# Side-chain swaps in a nanobody designed against PemK

The target is the growth inhibitor PemK from an unclassified Mesorhizobium: MADIPANGSIIRFPYLWAWQRDKGETEGRKSRPVCMVLAIPSGNQTNLILLAISGTPPRSDQTALEIPQLECRRAGIRDWKDAWITVSEFNHDIAEHSFYYDPNTEVLGSFSKGFLAKVAAAFKPFLARPSARISRTD

The starting binder is a 118-residue nanobody: QVQLVQSGGGLVQAGGSLRLSCAASVRLSSFSLTGWYRQAPGKQRELVADINRNGRTLYADSGKGRFTISRDNAKNTVYLQMNRLKPEDTAVYYCHAYDWNTNKDIAWGQGTQVTVSS

The site consists mostly of the target loops Glu27–Ser31 and Ala95–Glu106, alongside Arg12, Phe13 and Pro14. Initially, binder Leu33, Asp50, Asn52, Arg56 and Leu58 surround target Phe99, while Trp100 and Asn103 of CDR3 meet target Ser31. Numbering runs sequentially along each chain and follows no antibody scheme.

All structures and changes in binding are computed, with nothing measured at the bench. Each mutant is compared with the parent, the best design up to that point.

## G55S

With G55S, the modelled interface is essentially unchanged. Neither glycine nor serine at this CDR2 position keeps steady contact with PemK, and the parent is retained.

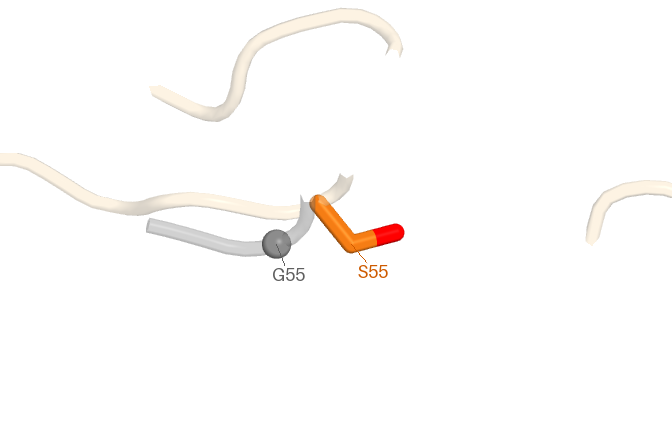
G55S, with no target residue near enough to draw; close-ups show old side chains in gray, new ones in orange and target residues in blue. These views use one predicted model apiece and draw its polar contacts as dashes; only those that persist from model to model count as bonds in the text.

## N52K, Y98L and N103H

These swaps make the modelled interface deteriorate sharply, leaving no reliable pose. In the parent, Asn52 and Asn103 hydrogen-bond to the backbone of target Phe99 and Ser31 respectively, while Tyr98 only grazes target Arg29 and Lys30. Losing the small amides may matter, but no swap is isolated.

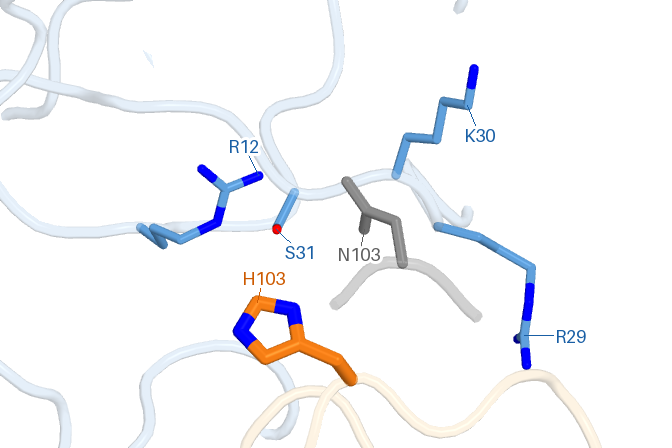
N103H, overlaid on the parent's pose, with target Arg12, Arg29, Lys30 and Ser31.

## L33T, Y98W and N103Q

The modelled interface deteriorates with this trio, and the binder's placement becomes uncertain. Threonine offers less nonpolar surface than Leu33 for target Phe99, glutamine lengthens the side chain bonded to target Ser31, and tryptophan adds bulk. Any of these could contribute.

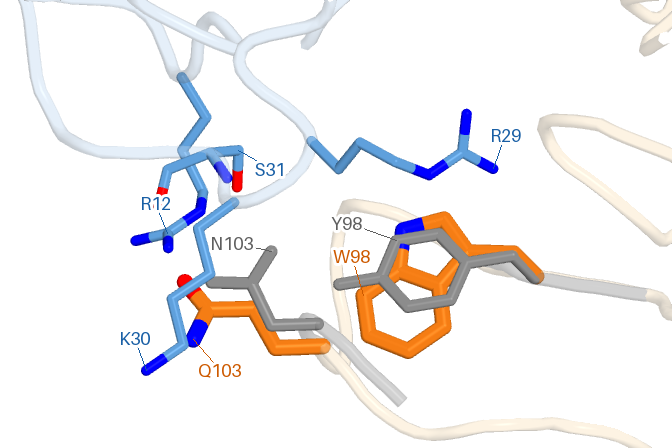
N103Q and Y98W, overlaid on the parent's pose, with target Arg12, Arg29, Lys30 and Ser31.

## L33M, N54P and R56Y

Here the modelled interface deteriorates severely, without a dependable pose. Binder Leu33 rests on target Phe99, Asn54 brushes target Pro103, and Arg56 bonds to the backbone of target Glu96 and His97. Tyrosine may be unable to reproduce those bonds, and proline could distort CDR2.

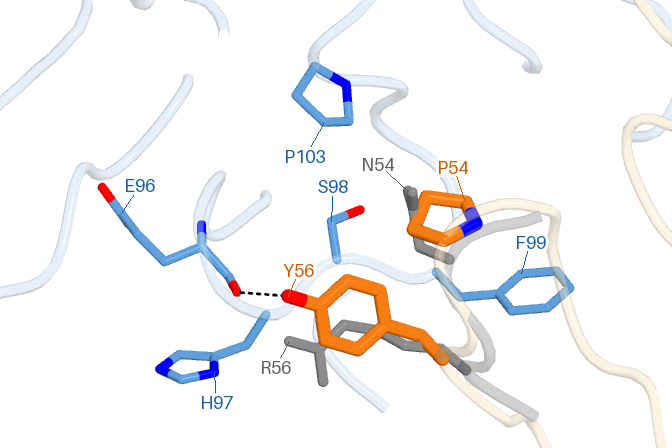
R56Y and N54P with target Glu96, His97, Ser98, Phe99 and Pro103.

## N54R, W100V and N101P

The modelled interface improves with these swaps, and the mutant becomes the parent. Where Asn54 hardly reached PemK, Arg54 hydrogen-bonds to the backbone of target Ala95, Glu96, Ser98 and Tyr101 and lies against Pro103. Its guanidinium group is well suited to backbone carbonyls.

Binder Val100 gives up tryptophan's contacts with target Pro14, Arg29, Phe99 and Tyr100, but keeps the backbone bond to Ser31 and meets Asp102. Binder Pro101 contacts target Asp102 and Thr105, whereas asparagine only skimmed Arg12. Binder Ser32 and Arg53 also engage target Asp102, although Arg56 releases target Glu96. The gain belongs to the combination.

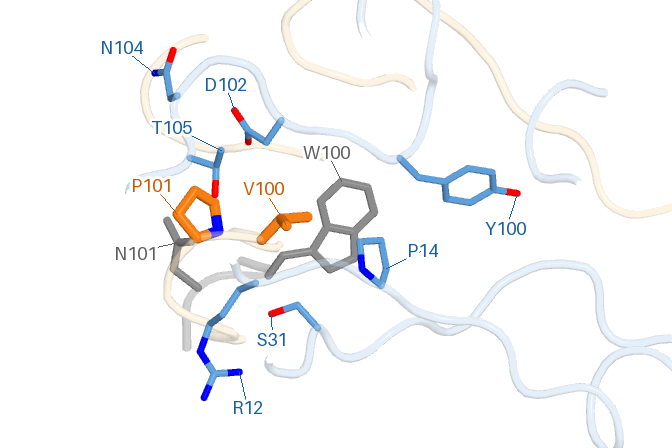
W100V and N101P with target Arg12, Pro14, Ser31, Tyr100, Asp102, Asn104 and Thr105.

## Y98W

Alone, Y98W causes the modelled interface to deteriorate greatly, and no pose is trustworthy. In this parent, Tyr98 hydrogen-bonds to target Arg29 and Ser31 and lies against Lys30. The larger indole lacks the hydroxyl and may fit poorly in this version of CDR3.

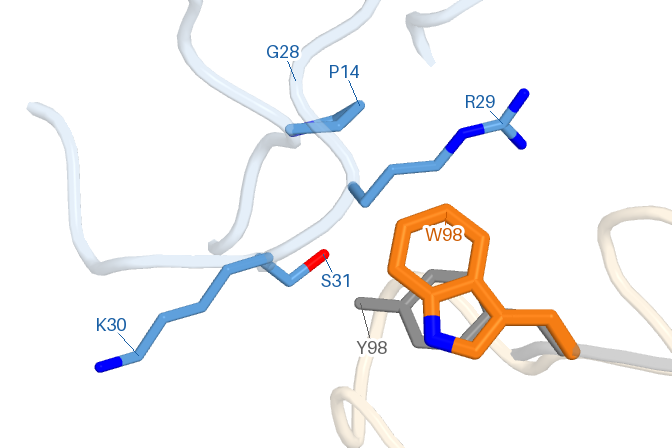
Y98W with target Pro14, Gly28, Arg29, Lys30 and Ser31.

## N103L

With N103L, the modelled interface deteriorates markedly and the pose is unresolved. Binder Asn103 touches target Arg12 and bonds to the backbone of Ser31. Leucine is similar in size but its side chain cannot hydrogen-bond, suggesting that the amide matters.

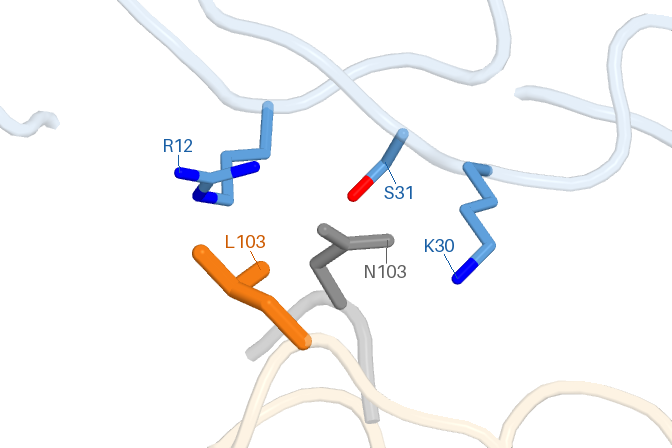
N103L, overlaid on the parent's pose, with target Arg12, Lys30 and Ser31.

## S32Y, N52I and H96W

The modelled interface deteriorates steeply, with no settled pose. All the replaced residues form hydrogen bonds: Ser32 to target Asp102, Asn52 to the backbone of target Ser98 and Phe99, and His96 to target Arg29. Bulkier or nonpolar replacements plausibly disrupt this network.

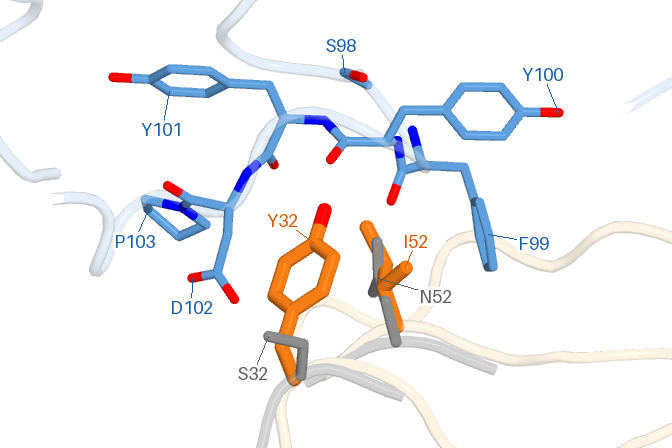
S32Y and N52I, overlaid on the parent's pose, with target Ser98 through Pro103.

## Y98W, P101N and I106V

Together these swaps improve the modelled interface and are carried forward. Restored at binder position 101, asparagine now bonds to the backbone of target Asn104 and Glu106, which proline cannot do, and stays against Thr105. Binder Val100 gains contact with target Arg12 and Thr105, and Asp99 is no longer close to the like-charged target Asp102.

Binder Trp98 rests on target Ser31 without tyrosine's hydrogen bonds, while position 106 has no steady contact before or after. Since Y98W alone was harmful, its effect appears to depend on the surrounding loop, perhaps on release from proline's constraint.

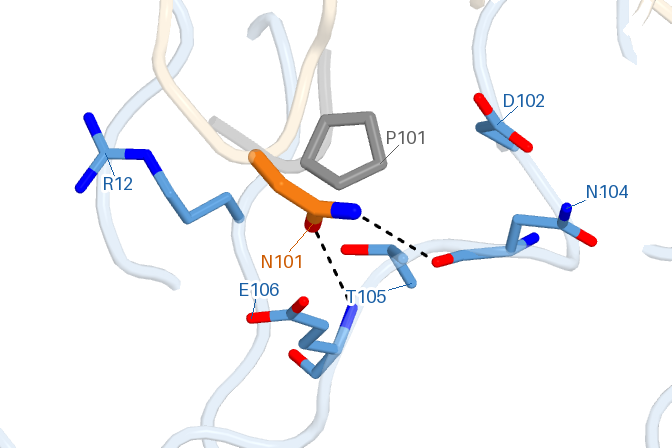
P101N with target Arg12, Asp102, Asn104, Thr105 and Glu106.

## R54W

R54W makes the modelled interface deteriorate substantially. Tryptophan still lies against target Pro103 but loses arginine's bonds to the backbone of Ala95, Glu96, Ser98 and Tyr101. New bonds from binder Arg56 to target Glu96 and from Trp98 to target Arg29 do not compensate. This single swap points to hydrogen bonding as the main contribution of Arg54.

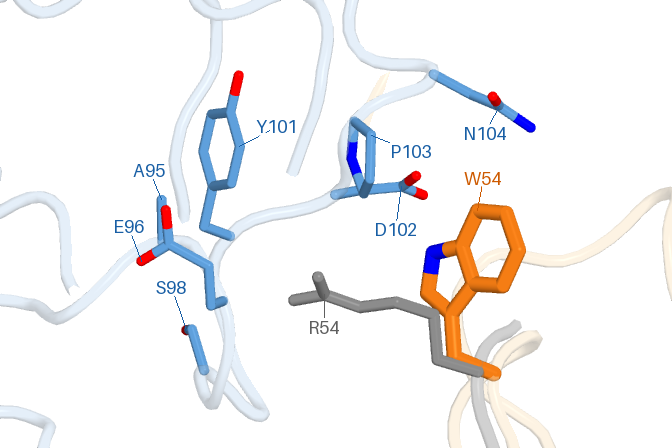
R54W with target Ala95, Glu96, Ser98 and Tyr101 through Asn104.

## L33F, R56K and N101F

The modelled interface deteriorates heavily in this mutant. Binder Phe33 adds target Tyr100 to leucine's contact with Phe99. However, Lys56 loses arginine's bond to the backbone of target His97, and Phe101 touches target Thr105 without asparagine's backbone bonds. Binder Ser32 also lets go of target Asp102. Extra packing seems a poor exchange for these polar contacts.

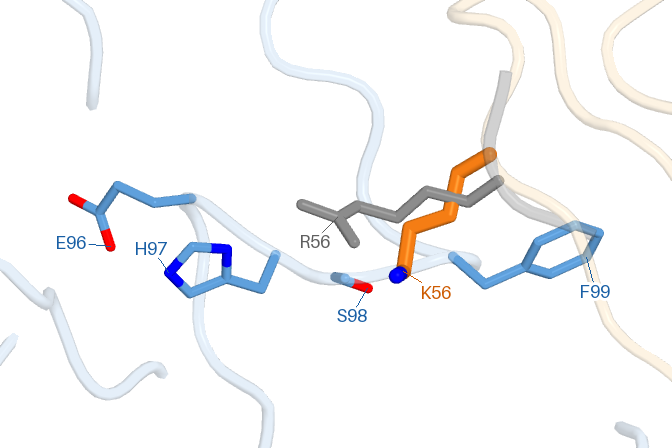
R56K with target Glu96, His97, Ser98 and Phe99.

## D50E, L58Y and V100F

Enlarging these residues makes the modelled interface deteriorate sharply, with no credible pose. Binder Asp50 and Leu58 both touch target Phe99 and sit near Glu27, while Val100 fits against target Arg12, Asp102 and Thr105. Crowding is possible, and glutamate preserves the like charge beside target Glu27.

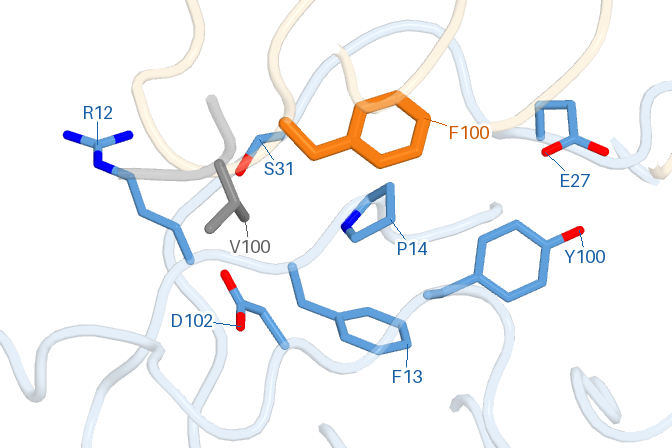
V100F with target Arg12, Phe13, Pro14, Glu27, Ser31, Tyr100 and Asp102.

## R54I, V100E and N103W

A large deterioration of the modelled interface follows, and the pose is uncertain. Isoleucine cannot supply the side-chain bonds of Arg54, tryptophan replaces the amide bonded to target Ser31, and glutamate could place negative charge beside target Asp102. Their separate effects are unknown.

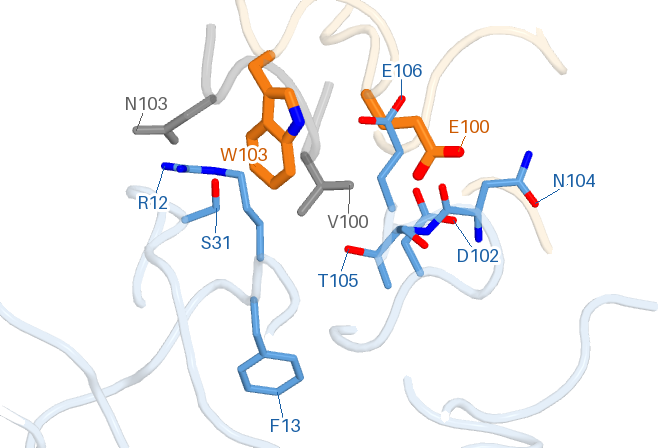
N103W and V100E, overlaid on the parent's pose, with target Arg12, Phe13, Ser31, Asp102 and Asn104 through Glu106.

## N52R, L58G and W98Y

The modelled interface deteriorates badly, and the binder cannot be placed with confidence. Arginine may be too long to mimic the bond from Asn52 to target Phe99, and glycine removes the Leu58 side chain from target Glu27 and Phe99. Tyrosine, replacing tryptophan beside target Ser31, served in earlier parents and cannot be judged separately here.

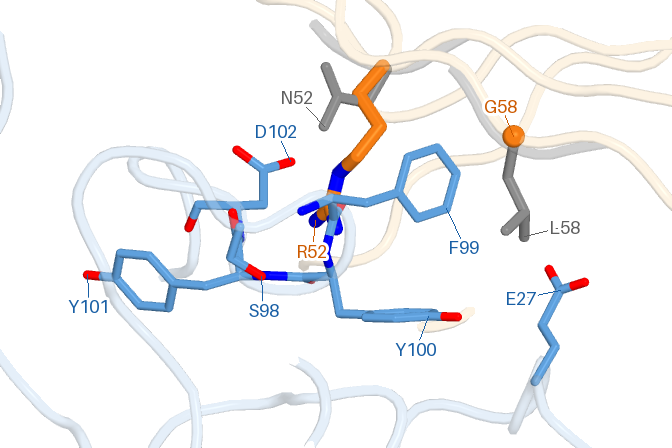
N52R and L58G, overlaid on the parent's pose, with target Glu27 and Ser98 through Asp102.

## S32A, R53Q and L58M

With these swaps the modelled interface deteriorates strongly and lacks a reliable pose. Alanine removes the hydroxyl of Ser32 and glutamine the charge of Arg53, both of which engage target Asp102. That double loss is a plausible cause, although methionine also alters the binder's surface against target Phe99.

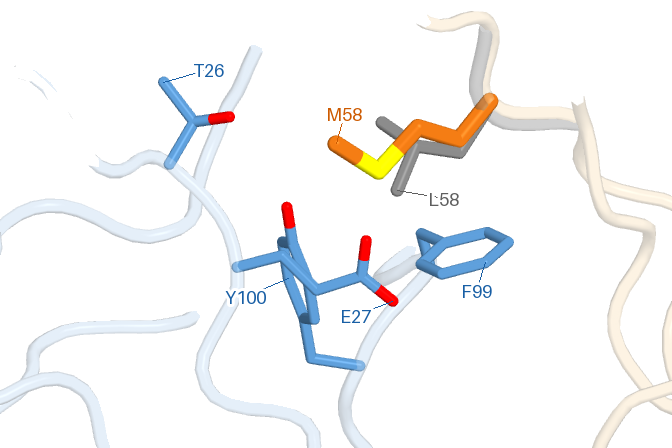
L58M, overlaid on the parent's pose, with target Thr26, Glu27, Phe99 and Tyr100.

## D50L, R53L and V100T

This combination makes the modelled interface deteriorate severely, leaving the pose in doubt. D50L removes a like charge near target Glu27, but R53L forfeits the salt bridge to target Asp102, and V100T makes a packing residue more polar. Any benefit from the first swap would be masked.

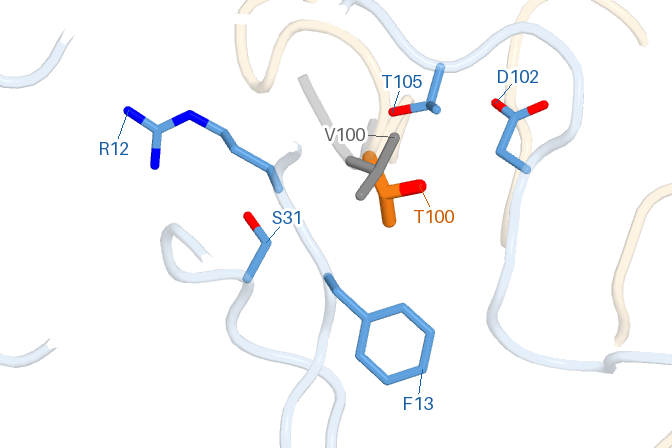
V100T with target Arg12, Phe13, Ser31, Asp102 and Thr105.

## S32Y

On its own, S32Y makes the modelled interface deteriorate greatly, with no dependable pose. Tyrosine keeps a hydroxyl but carries it much farther out than serine, so it probably cannot preserve the bond to target Asp102 and may crowd its neighbours.

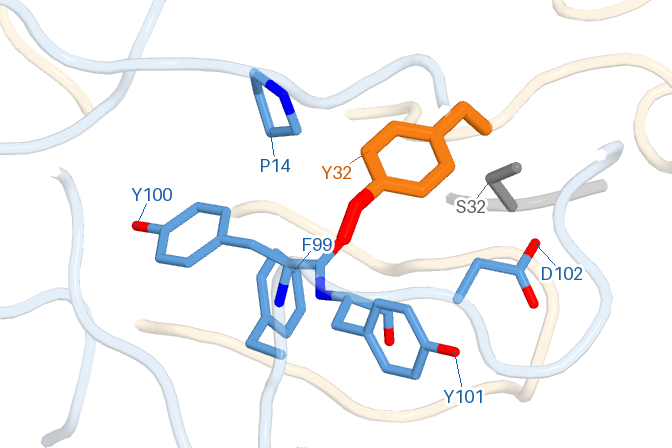
S32Y with target Pro14 and Phe99 through Asp102.

## L33R

The modelled interface improves with L33R, and the swap is kept. Like leucine, arginine lies against target Phe99, but it also forms a salt bridge with target Glu27, close to binder Asp50. This pairing apparently outweighs its proximity to the positive target Arg29, which gains a salt bridge with binder Asp105 and contact with Trp98. Binder Arg56 adds a bond to target His97, while Leu58 leaves target Glu27.

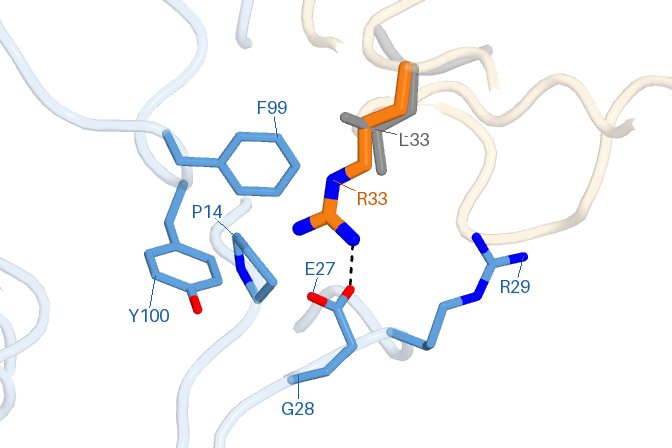
L33R with target Pro14, Glu27, Gly28, Arg29, Phe99 and Tyr100.

## The final design and the preferences of PemK

The best design carries L33R, N54R, Y98W, W100V and I106V, and its confidently modelled interface improves greatly on the start: QVQLVQSGGGLVQAGGSLRLSCAASVRLSSFSRTGWYRQAPGKQRELVADINRRGRTLYADSGKGRFTISRDNAKNTVYLQMNRLKPEDTAVYYCHAWDVNTNKDVAWGQGTQVTVSS

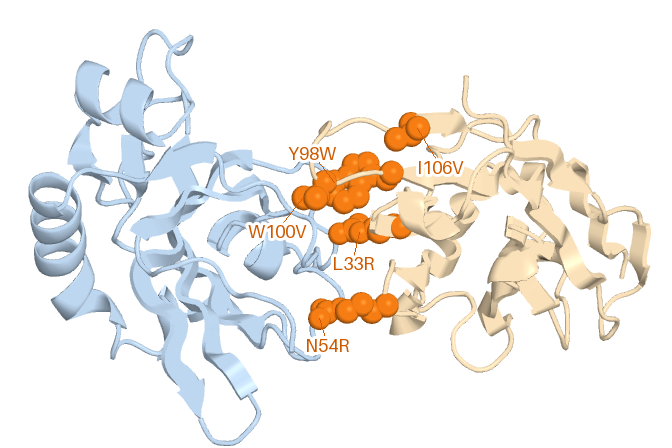
The final complex, with the target in pale blue, the binder in pale orange and side chains that differ from the start as orange spheres.

The predictions favor a binder that surrounds target Phe99 while satisfying the polar groups nearby. Binder Arg33 combines packing on that ring with a charge complementary to target Glu27, and Arg54 supplies hydrogen bonds to the target backbone between Ala95 and Tyr101. Small polar residues suit binder position 32, facing target Asp102, and position 103, facing target Ser31. Single swaps support each of these choices.

Evidence from combined swaps is less specific. It favors Asn52, Arg56 and Leu58 around target Phe99, Arg53 opposite target Asp102, a compact Val100, and Asn101 along the target backbone at Asn104 and Glu106. Tryptophan at binder position 98 is favored only with suitable neighbours. Above all, the predictions argue against trading fitted hydrogen-bonding side chains for aromatic or nonpolar ones, particularly at binder positions 32, 54 and 103.